The target is coenzyme A pyrophosphatase from Prolixibacter. The site on it combines nonpolar patches, built from valine, isoleucine and aromatic side chains, with charged and polar loops that carry several arginines. A 94-residue minibinder meets this surface with three helices and the loop joining the first two.

Target sequence: MTDFIHIQSYLRFALSHSLPGEKAHQMLLPAGRKLKPVTSDLSVNQSGVLLTLFPDNGQLYTCFIRRPETMKNHAGQISFPGGRQEDQDPDLIATALRESQEEVGVIPSDIDILGRLSPLYVPVSNFFISPVVGWSDSKPNFQINQTEVDDLILVPIKKLLAPDAIQTTQIETRSGSREVPCFRFNGHIIWGATAMIFSEFREVLKQMPVRTP

Starting binder sequence: GYSLQELYNMLVRLIQMIFGADNDPDDRVHFEFQDLLDELEDKIEKGEDVKEVADKIQELAEEYIKSLKERKITDNADEWKKRLKEIIEAMKAH

Predicted structure:
């Protein structure tokens, strides 16, 4: 018997109901950040990301990736697999699955879609990020695409649920050093949009009735 | 001539257009642009000198455009750099 059927069923139920939303995002929003809308007549860019859950060695895991450094003074970003919607995608679930297959080899037909988290709007780039929550009954046979992914980062979910999982770190920018909220594990730093999205997922899981290991 | 507020709006629109070419824009690039644009808007509202922050925005934008060109994501890099230079020079002339 797998203990994880309860989590899968709970998430399918919870993700079809009221979500924590912006309140959960704000827990990981960098301090002093202005949320003032940026004025533009451009169409919004739609993107989808996949938060994949899977059992491994008696624990429930999720998958992040470290992306290649795109600008010299930027360390590789940690994010969920995902990317921008393309014309062939009938919806953002399709986008999230297509990008995850391209980036880390997740097979779409192996993923049970449990639901979506709240979209996150990023005004400066005019992007909506739509998180999709997927479930695999076993550890995916990951095949990373080295041109898009530097590292595959598999995290036991319980490490990110701990009361002290939210920390702070320093980010170096042209404006100087800035302190930002983050999740930290095994030397990896998750901050920004990815951390805000995971914060909502974390709050959804924390609302599950008491769970035994 | 355009006002500083009009130039700011043109700059934001250009930055959003550049981001629109990227498949998965980096969170750090989002953060740095927002930080600098917030500073620029504050300086415009207060009537302060905008030259230094405008230069920082140009440097960041040119680095990002170069990254997109090197990844072969866009054919518009030269057009964007030219438009960016025109907007920034107009801002600095105020």
């Amino acid at each position: 018997m797998t203990d994880f059927i309860h989590i899968q069923s709970y998430l399918r139920f919870a993700l079809s109901h009221s979500l924590p939303g912006e309140k959960a995002h704000q827990m990981l929003l960098p301090a002093g950040r202005k949320l003032k809308p940026v004025t533009s007549d451009l169409s919004v860019n739609q993107s989808g990301v996949l938060l994949t859950l899977f059992p491994d060695n008696g624990q429930l895991y999720t998958c992040f990736i470290r992306r290649p450094e795109t600008m010299k003074n930027h360390a590789g970003q940690i994010s969920f697999p995902g990317g921008r919607q393309e014309d062939q995608d009938p919806d953002l679930i399709a986008t999230a699955l297509r990008e995850s297959q391209e980036e880390v080899g997740v097979i779409p037909s192996d993923i049970d879609i449990l639901g979506r988290l709240s979209p996150l709007y990023v005004p400066v780039s005019n992007f909506f990020i739509s998180p999709v929550v997927g479930w695999s009954d076993s550890k995916p046979n990951f095949q990373i695409n080295q041109t898009e992914v530097d590292d595959l980062i598999l995290v036991p979910i319980k490490k990110l649920l701990a009361p002290d999982a939210i920390q702070t770190t320093q980010i170096e920018t042209r404006s100087g050093s800035r302190e930002v909220p983050c999740f930290r594990f095994n030397g990896h730093i998750i901050w920004g949009a990815t951390a805000m999205i995971f914060s909502e997922f974390r709050e959804v899981l924390k609302q599950m009735p008491v769970r035994t290991p | 001539g355009y006002s500083l507020q009009e130039l700011y709006n043109m700059l934001v629109r250009l930055i959003q257009m550049i981001f629109g070419a990227d498949n998965d824009p980096d969170d750090r690039v989002h953060f740095e642009f927002q930080d600098l644009l917030d500073e620029l808007e504050d300086k415009i509202e207060k009537g302060e000198d905008v030259k230094e922050v405008a230069d920082k925005i140009q440097e960041l934008a040119e680095e990002y455009i170069k990254s997109l060109k090197e990844r072969k994501i866009t054919d518009n890099a030269d057009e964007w750099k030219k438009r960016l230079k025109e907007i920034i020079e107009a801002m600095k002339a105020h």

Each mutant is built on the running best, initially the starting binder, and compared with it. All structures, gains, losses and neutral effects described here are computed, not measured.

What happens when the binder changes glutamate 32 to aspartate in helix 2 and glutamate 59 to serine in helix 3? Predicted binding is reduced, so neither substitution is kept. Glu32 rests against the target's Thr173, whereas Asp32 forms a salt bridge with neighbouring Arg174 and a hydrogen bond to its backbone. Ser59 gives up the salt bridge that Glu59 makes with that same arginine. The new pairing may not repay the old one, although either substitution could be responsible.

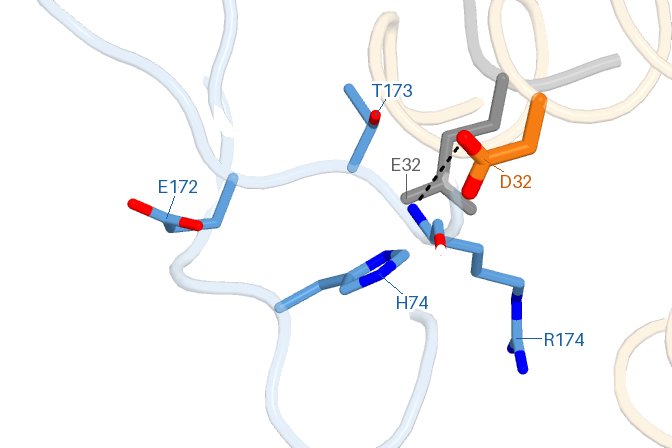
Glutamate 32 to aspartate, with the old side chain in gray, the new one in orange, and target residues including Thr173 and Arg174 in blue. Each close-up shows one of several predicted models, with close polar atoms joined by dashes; the text goes by what most predictions agree on, which may be fewer bonds.

Does shortening an acid in helix 3, glutamate 63 to aspartate, make a difference? Predicted binding is about the same, and the starting binder stays. Asp63 loses contact with the target's Met71 but still pairs with its Arg174, which suggests that either length of acid can serve here.

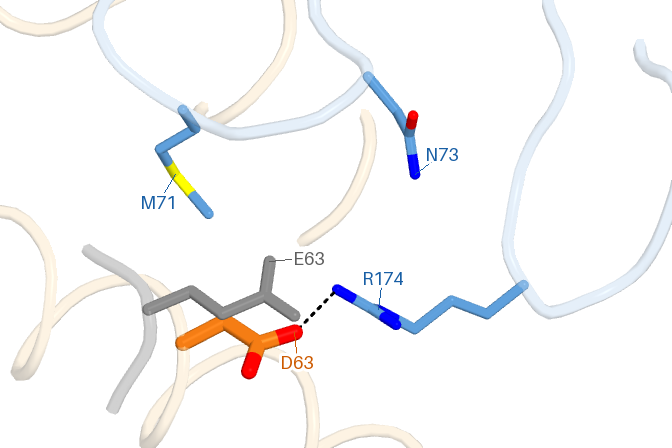
Glutamate 63 to aspartate, beside the target's Met71, Asn73 and Arg174.

How does the binder respond to glutamate 41 to phenylalanine, in helix 2? The mutant is roughly level by the score and is set aside. Glu41 forms a salt bridge with the target's Lys36, while the phenyl ring finds no lasting partner. That bridge probably contributes little, as is common for charge pairs that compete with water.

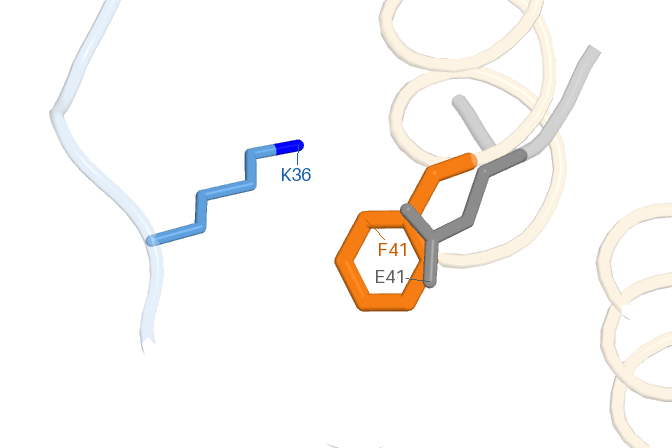
Glutamate 41 to phenylalanine, shown with the target's Lys36.

What about lengthening an acid in the binder's loop, aspartate 26 to glutamate? Predicted binding is essentially unchanged, so Asp26 remains. Aspartate lies against the target's Gln77, whereas glutamate reaches its Thr70 and hydrogen bonds to both side chain and backbone. One set of polar contacts appears to be worth about as much as the other.

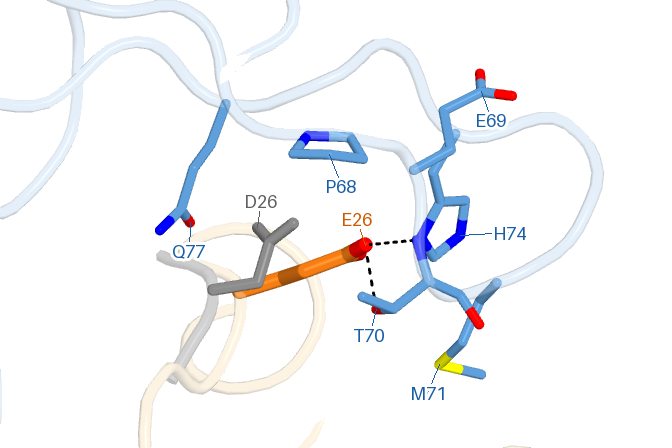
Aspartate 26 to glutamate, near the target's Thr70, Met71, His74 and Gln77.

What follows from pairing proline 25 to methionine, in the loop, with glutamate 32 to alanine? This mutant is inferior by the score and is dropped. Pro25 sits against the target's Phe127; Met25 instead touches its Ile129 and makes a backbone hydrogen bond to its Gln77. Ala32 only grazes the target's Thr173, where glutamate makes fuller contact. Proline restricts backbone motion, so a looser loop could explain the decline, but the alanine may also contribute.

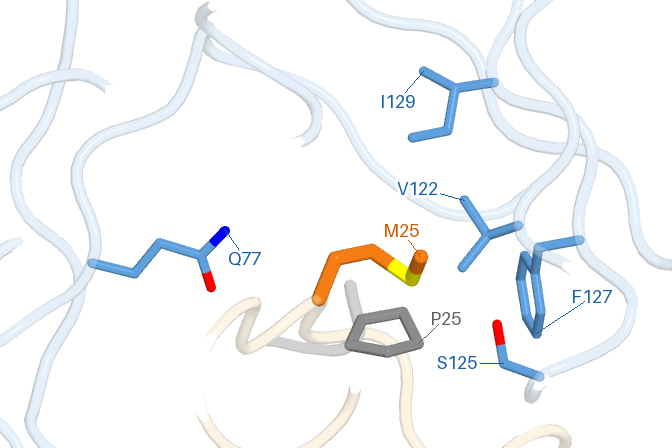
Proline 25 to methionine, among the target's Gln77, Phe127 and Ile129.

And if glutamate 32 to serine is the only substitution? Predicted binding hardly moves, and the running best stands. Serine keeps just a faint contact with the target's His74, Thr173 and Arg174, so a long side chain seems dispensable here. This casts some suspicion on the loss of proline in the previous mutant, though serine is an imperfect stand-in for alanine.

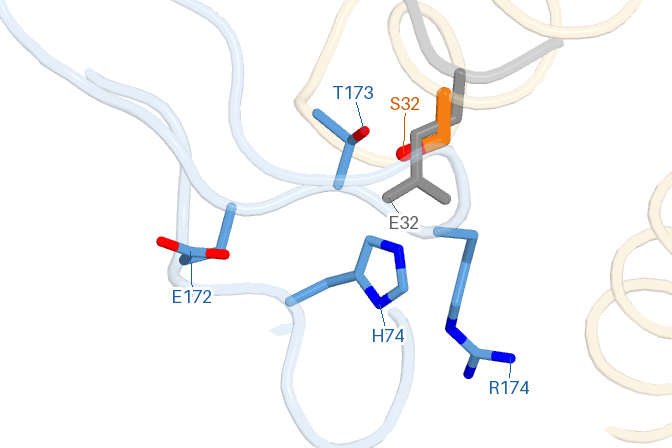
Glutamate 32 to serine, beside the target's His74, Thr173 and Arg174.

How do arginine 13 to histidine, in helix 1, and asparagine 23 to serine, in the loop, fare together? They leave predicted binding much as it is and are not adopted. His13 preserves contact with the target's Leu42 but lacks the salt bridge to its Asp41. Ser23 gives up asparagine's hydrogen bonds to the target's Glu99 and Arg84 backbone. The contacts do not explain why these losses cost so little.

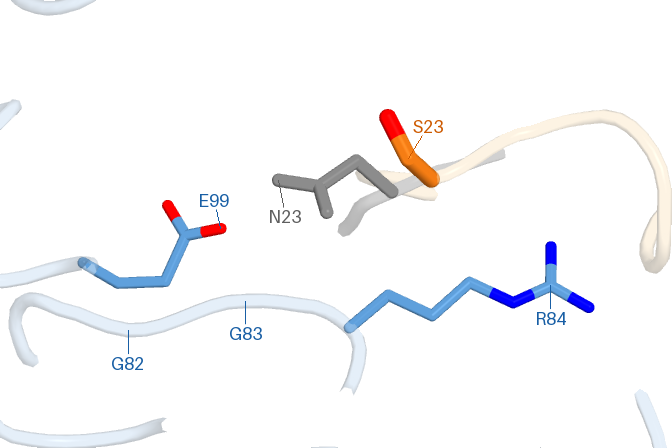
Asparagine 23 to serine, with the target's Gly83, Arg84 and Glu99.

What is the effect of arginine 28 to alanine, at the start of helix 2? By the score it is about neutral, and Arg28 is retained. Arginine hydrogen bonds to the target backbone at Asn73 and Glu172 and lies against the target's His74, Ile171 and Trp191. Alanine still touches His74 and Trp191, so the useful contact may come from the part of the residue nearest the helix.

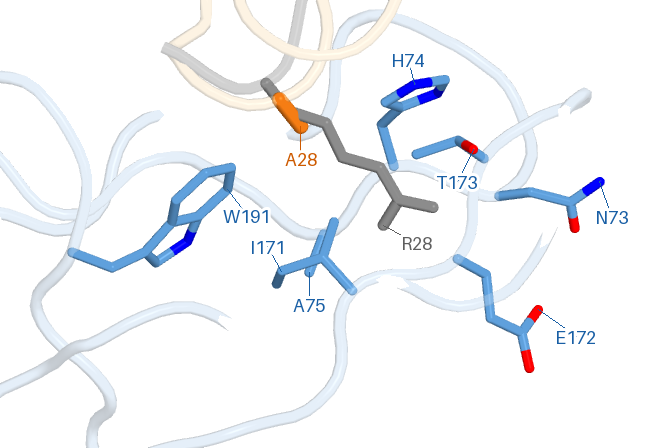
Arginine 28 to alanine, among the target's His74, Ile171, Glu172 and Trp191.

Does aspartate 38 to glutamate, further along helix 2, shift the balance? Predicted binding is close to unchanged, and the substitution is left behind. Both acids touch the target's Lys34, and glutamate adds a hydrogen bond to that residue's backbone. Extra reach with the same charge apparently offers little.

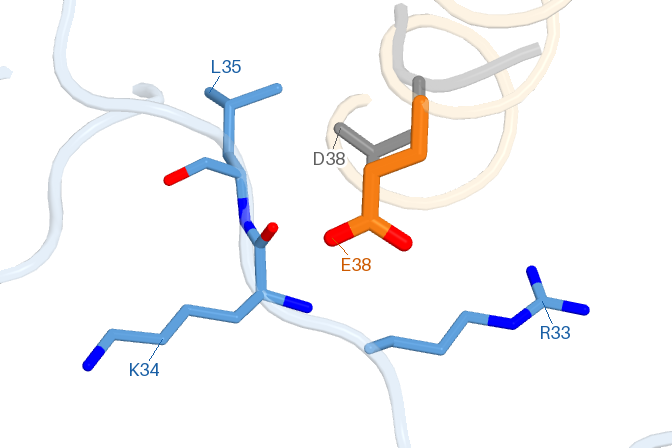
Aspartate 38 to glutamate, next to the target's Arg33, Lys34 and Leu35.

What comes of two aromatic substitutions, glutamine 16 to tyrosine in helix 1 and arginine 28 to tyrosine? The pair reduces predicted binding and is discarded. Tyr16 keeps glutamine's hydrogen bond to the target's Pro123 backbone but loses the one to its Ser40. Tyr28 still lies against the target's His74, Ile171 and Trp191, without arginine's bonds to the backbone. Both positions lose polar contacts, so this mutant alone cannot assign the cost.

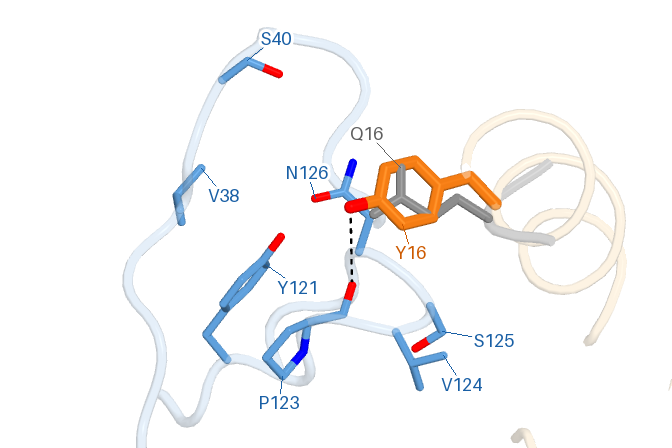
Glutamine 16 to tyrosine in the double mutant, near the target's Ser40, Pro123 and Asn126.

What does glutamine 16 to tyrosine do by itself? It too is inferior by the score, so Gln16 stays. The ring touches the target's Val38, Leu42 and Val124 through Asn126, yet the hydrogen bond to its Ser40 is again missing. This substitution is therefore enough to cause a decline. Glutamine's amide plausibly fits better because it links the target's Ser40 and Pro123 backbone at once.

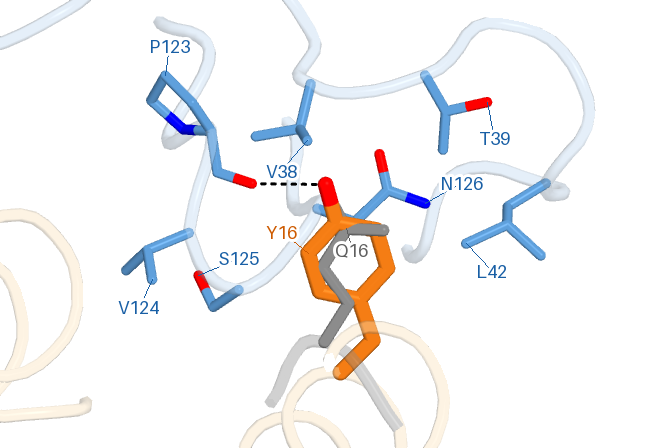
Glutamine 16 to tyrosine alone, with the target's Val38, Leu42, Pro123 and Val124.

What if helix 2 loses a charge through aspartate 38 to asparagine? Predicted binding is improved, and this mutant becomes the running best. Where Asp38 rests against the target's Lys34, Asn38 hydrogen bonds to the backbone of its Gly32. An amide can donate a hydrogen bond to a backbone carbonyl, which a charged carboxylate cannot. That may be why asparagine helps where glutamate makes little difference.

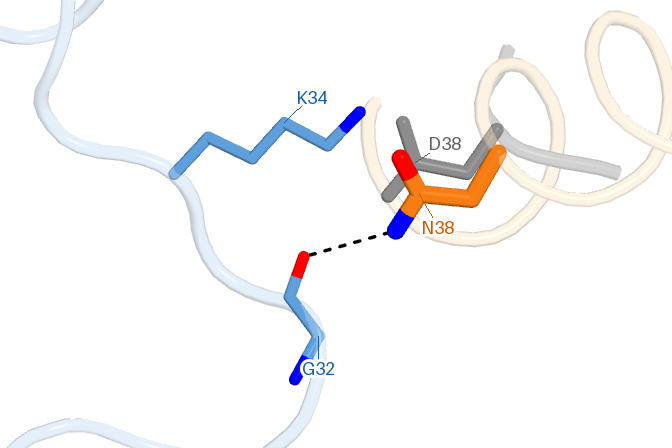
Aspartate 38 to asparagine, beside the target's Gly32 and Lys34.

With Asn38 in place, how does aspartate 22 to glutamate in the loop compare? It roughly ties by the score and is not carried forward. Asp22 merely brushes the target's Arg84 and Phe127, while Glu22 hydrogen bonds to Arg84 through its own backbone. That bond does not use the longer side chain, which seems to add little.

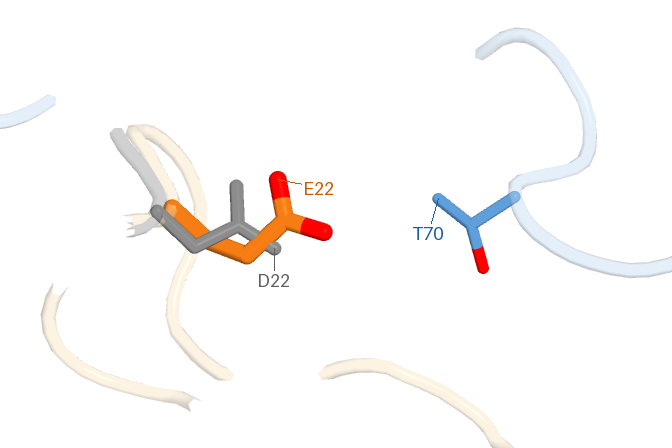
Aspartate 22 to glutamate, shown with the target's Thr70.

What happens when the loop takes both aspartate 24 to tyrosine and aspartate 27 to serine? The mutant is superior by the score, and both substitutions join Asn38 in the running best. Tyr24 gives up a salt bridge with the target's Arg67 but stays against that residue and reaches the target's Glu148 with a hydrogen bond. Ser27 touches the target's Gln77, losing aspartate's salt bridge to its Arg33 and bond to its Ala193 backbone. Nearby, the binder's Asp26 takes over the pairing with Arg33, and Pro25 gains contacts with the target's Ser125 and Ile129. The whole loop may be better seated, and neither substitution can be credited alone.

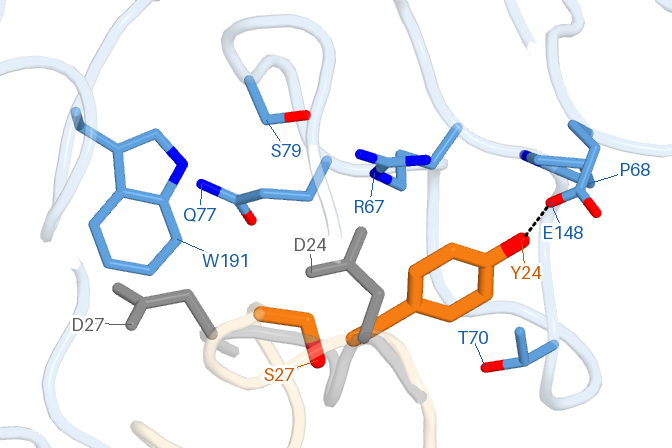
Aspartate 24 to tyrosine and aspartate 27 to serine, among the target's Arg67, Gln77 and Glu148.

How does helix 1 take arginine 13 to proline? Predicted binding is nearly unchanged, and Arg13 remains. Proline often strains a helix, but no clear penalty appears here. Like histidine earlier, it keeps contact with the target's Leu42 and loses the salt bridge to its Asp41, further suggesting that this bridge matters little.

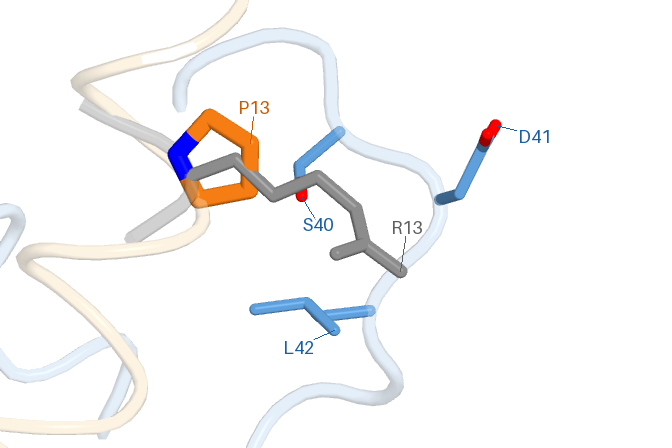
Arginine 13 to proline, beside the target's Ser40, Asp41 and Leu42.

What results from glycine 20 to tyrosine, at the end of helix 1, together with glutamate 63 to valine? Predicted binding is greatly reduced, and the pair is rejected. Tyr20 retains the backbone hydrogen bond to the target's Arg84 and sets its ring against that residue and the target's Asn45. Val63 loses the salt bridge to the target's Arg174 and most contact with its Met71. The binder's Pro25 also parts from the target's Ser125 and Phe127. Added bulk may displace the loop, the lost charge may matter, or both.

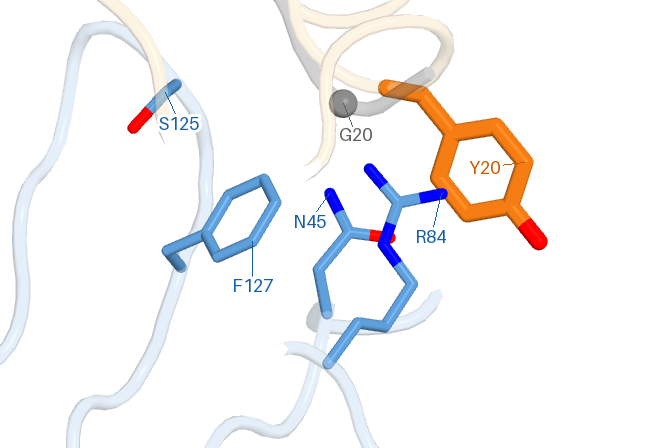
Glycine 20 to tyrosine, near the target's Asn45, Arg84, Ser125 and Phe127.

How about the adjacent loop substitutions tyrosine 24 to serine and proline 25 to arginine? The score rates this mutant inferior, so the running best holds. Ser24 loses tyrosine's contacts with the target's Arg67 and Glu148. Arg25 still touches the target's Phe127 and Ile129, but lacks the backbone bond to its Ser125 and brings a positive charge close to Arg67. Repulsion, lost contacts and a more flexible loop are all plausible causes.

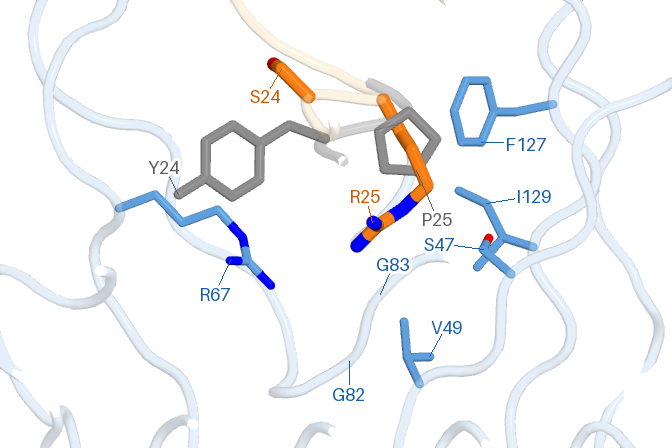
Proline 25 to arginine and tyrosine 24 to serine, with the target's Ser47, Arg67, Phe127 and Ile129.

Does exchanging one nonpolar side chain for another in helix 2, phenylalanine 33 to methionine, matter? It improves predicted binding and is kept. Both side chains lie against the target's Val124, and the target's His74 gains packing with the binder's Val29 while losing it with Glu32. Flexible methionine may fit more comfortably than a rigid ring, but the contacts give no clear explanation.

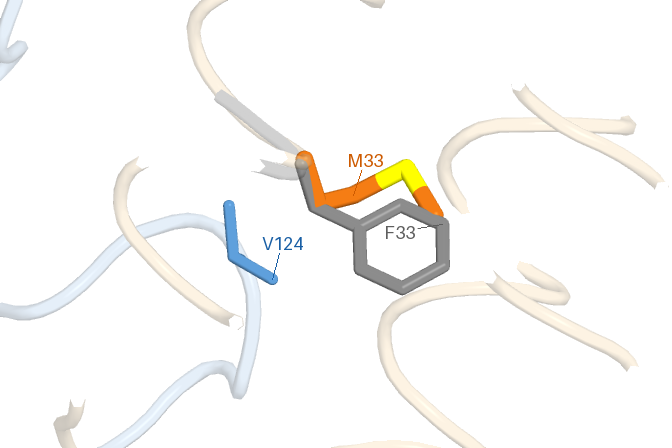
Phenylalanine 33 to methionine, against the target's Val124.

This mutant is the best overall, far superior to the start by the score, and its interface is modelled with confidence. It carries aspartate 24 to tyrosine, aspartate 27 to serine, phenylalanine 33 to methionine and aspartate 38 to asparagine.

Final binder sequence: GYSLQELYNMLVRLIQMIFGADNYPDSRVHFEMQDLLNELEDKIEKGEDVKEVADKIQELAEEYIKSLKERKITDNADEWKKRLKEIIEAMKAH

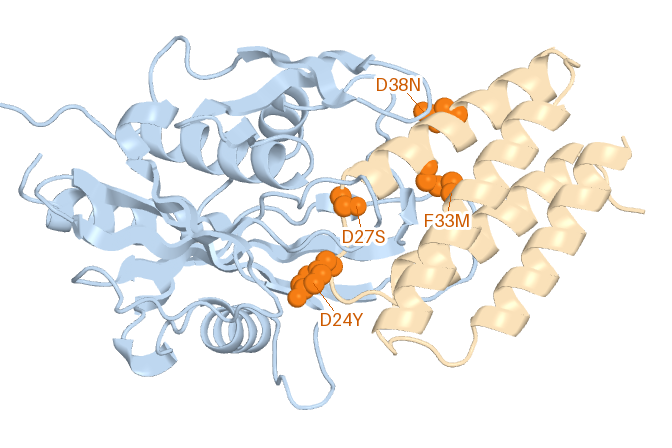
The final complex, with the target in pale blue, the binder in pale orange and the side chains that differ from the start as orange spheres.

Against this target, the predictions favor a closely fitted loop between the binder's first two helices. Tyr24 spans the target's Arg67 and Glu148, Pro25 covers its Phe127 and Ile129, and Asp26 pairs with its Arg33, alongside a small, neutral Ser27. In the helices they favor amides that can bond to the target backbone, Gln16 at its Pro123 and Asn38 at its Gly32, and a flexible nonpolar Met33 against its Val124. The binder's Phe19 and Phe31 supply further packing, and its Asp35 pairs with the target's Arg178, although no mutant tests these positions.

The predictions also favor keeping Gly20 and the acids at binder positions 59 and 63, and avoiding methionine or arginine at 25, with the caution that this evidence comes from paired substitutions. The clearest single thing to avoid is tyrosine at 16. Binder positions 13, 22, 23, 28 and 41 each tolerate at least one substitution, so a salt bridge or hydrogen bond in a model is not in itself a sign that predicted binding depends on it.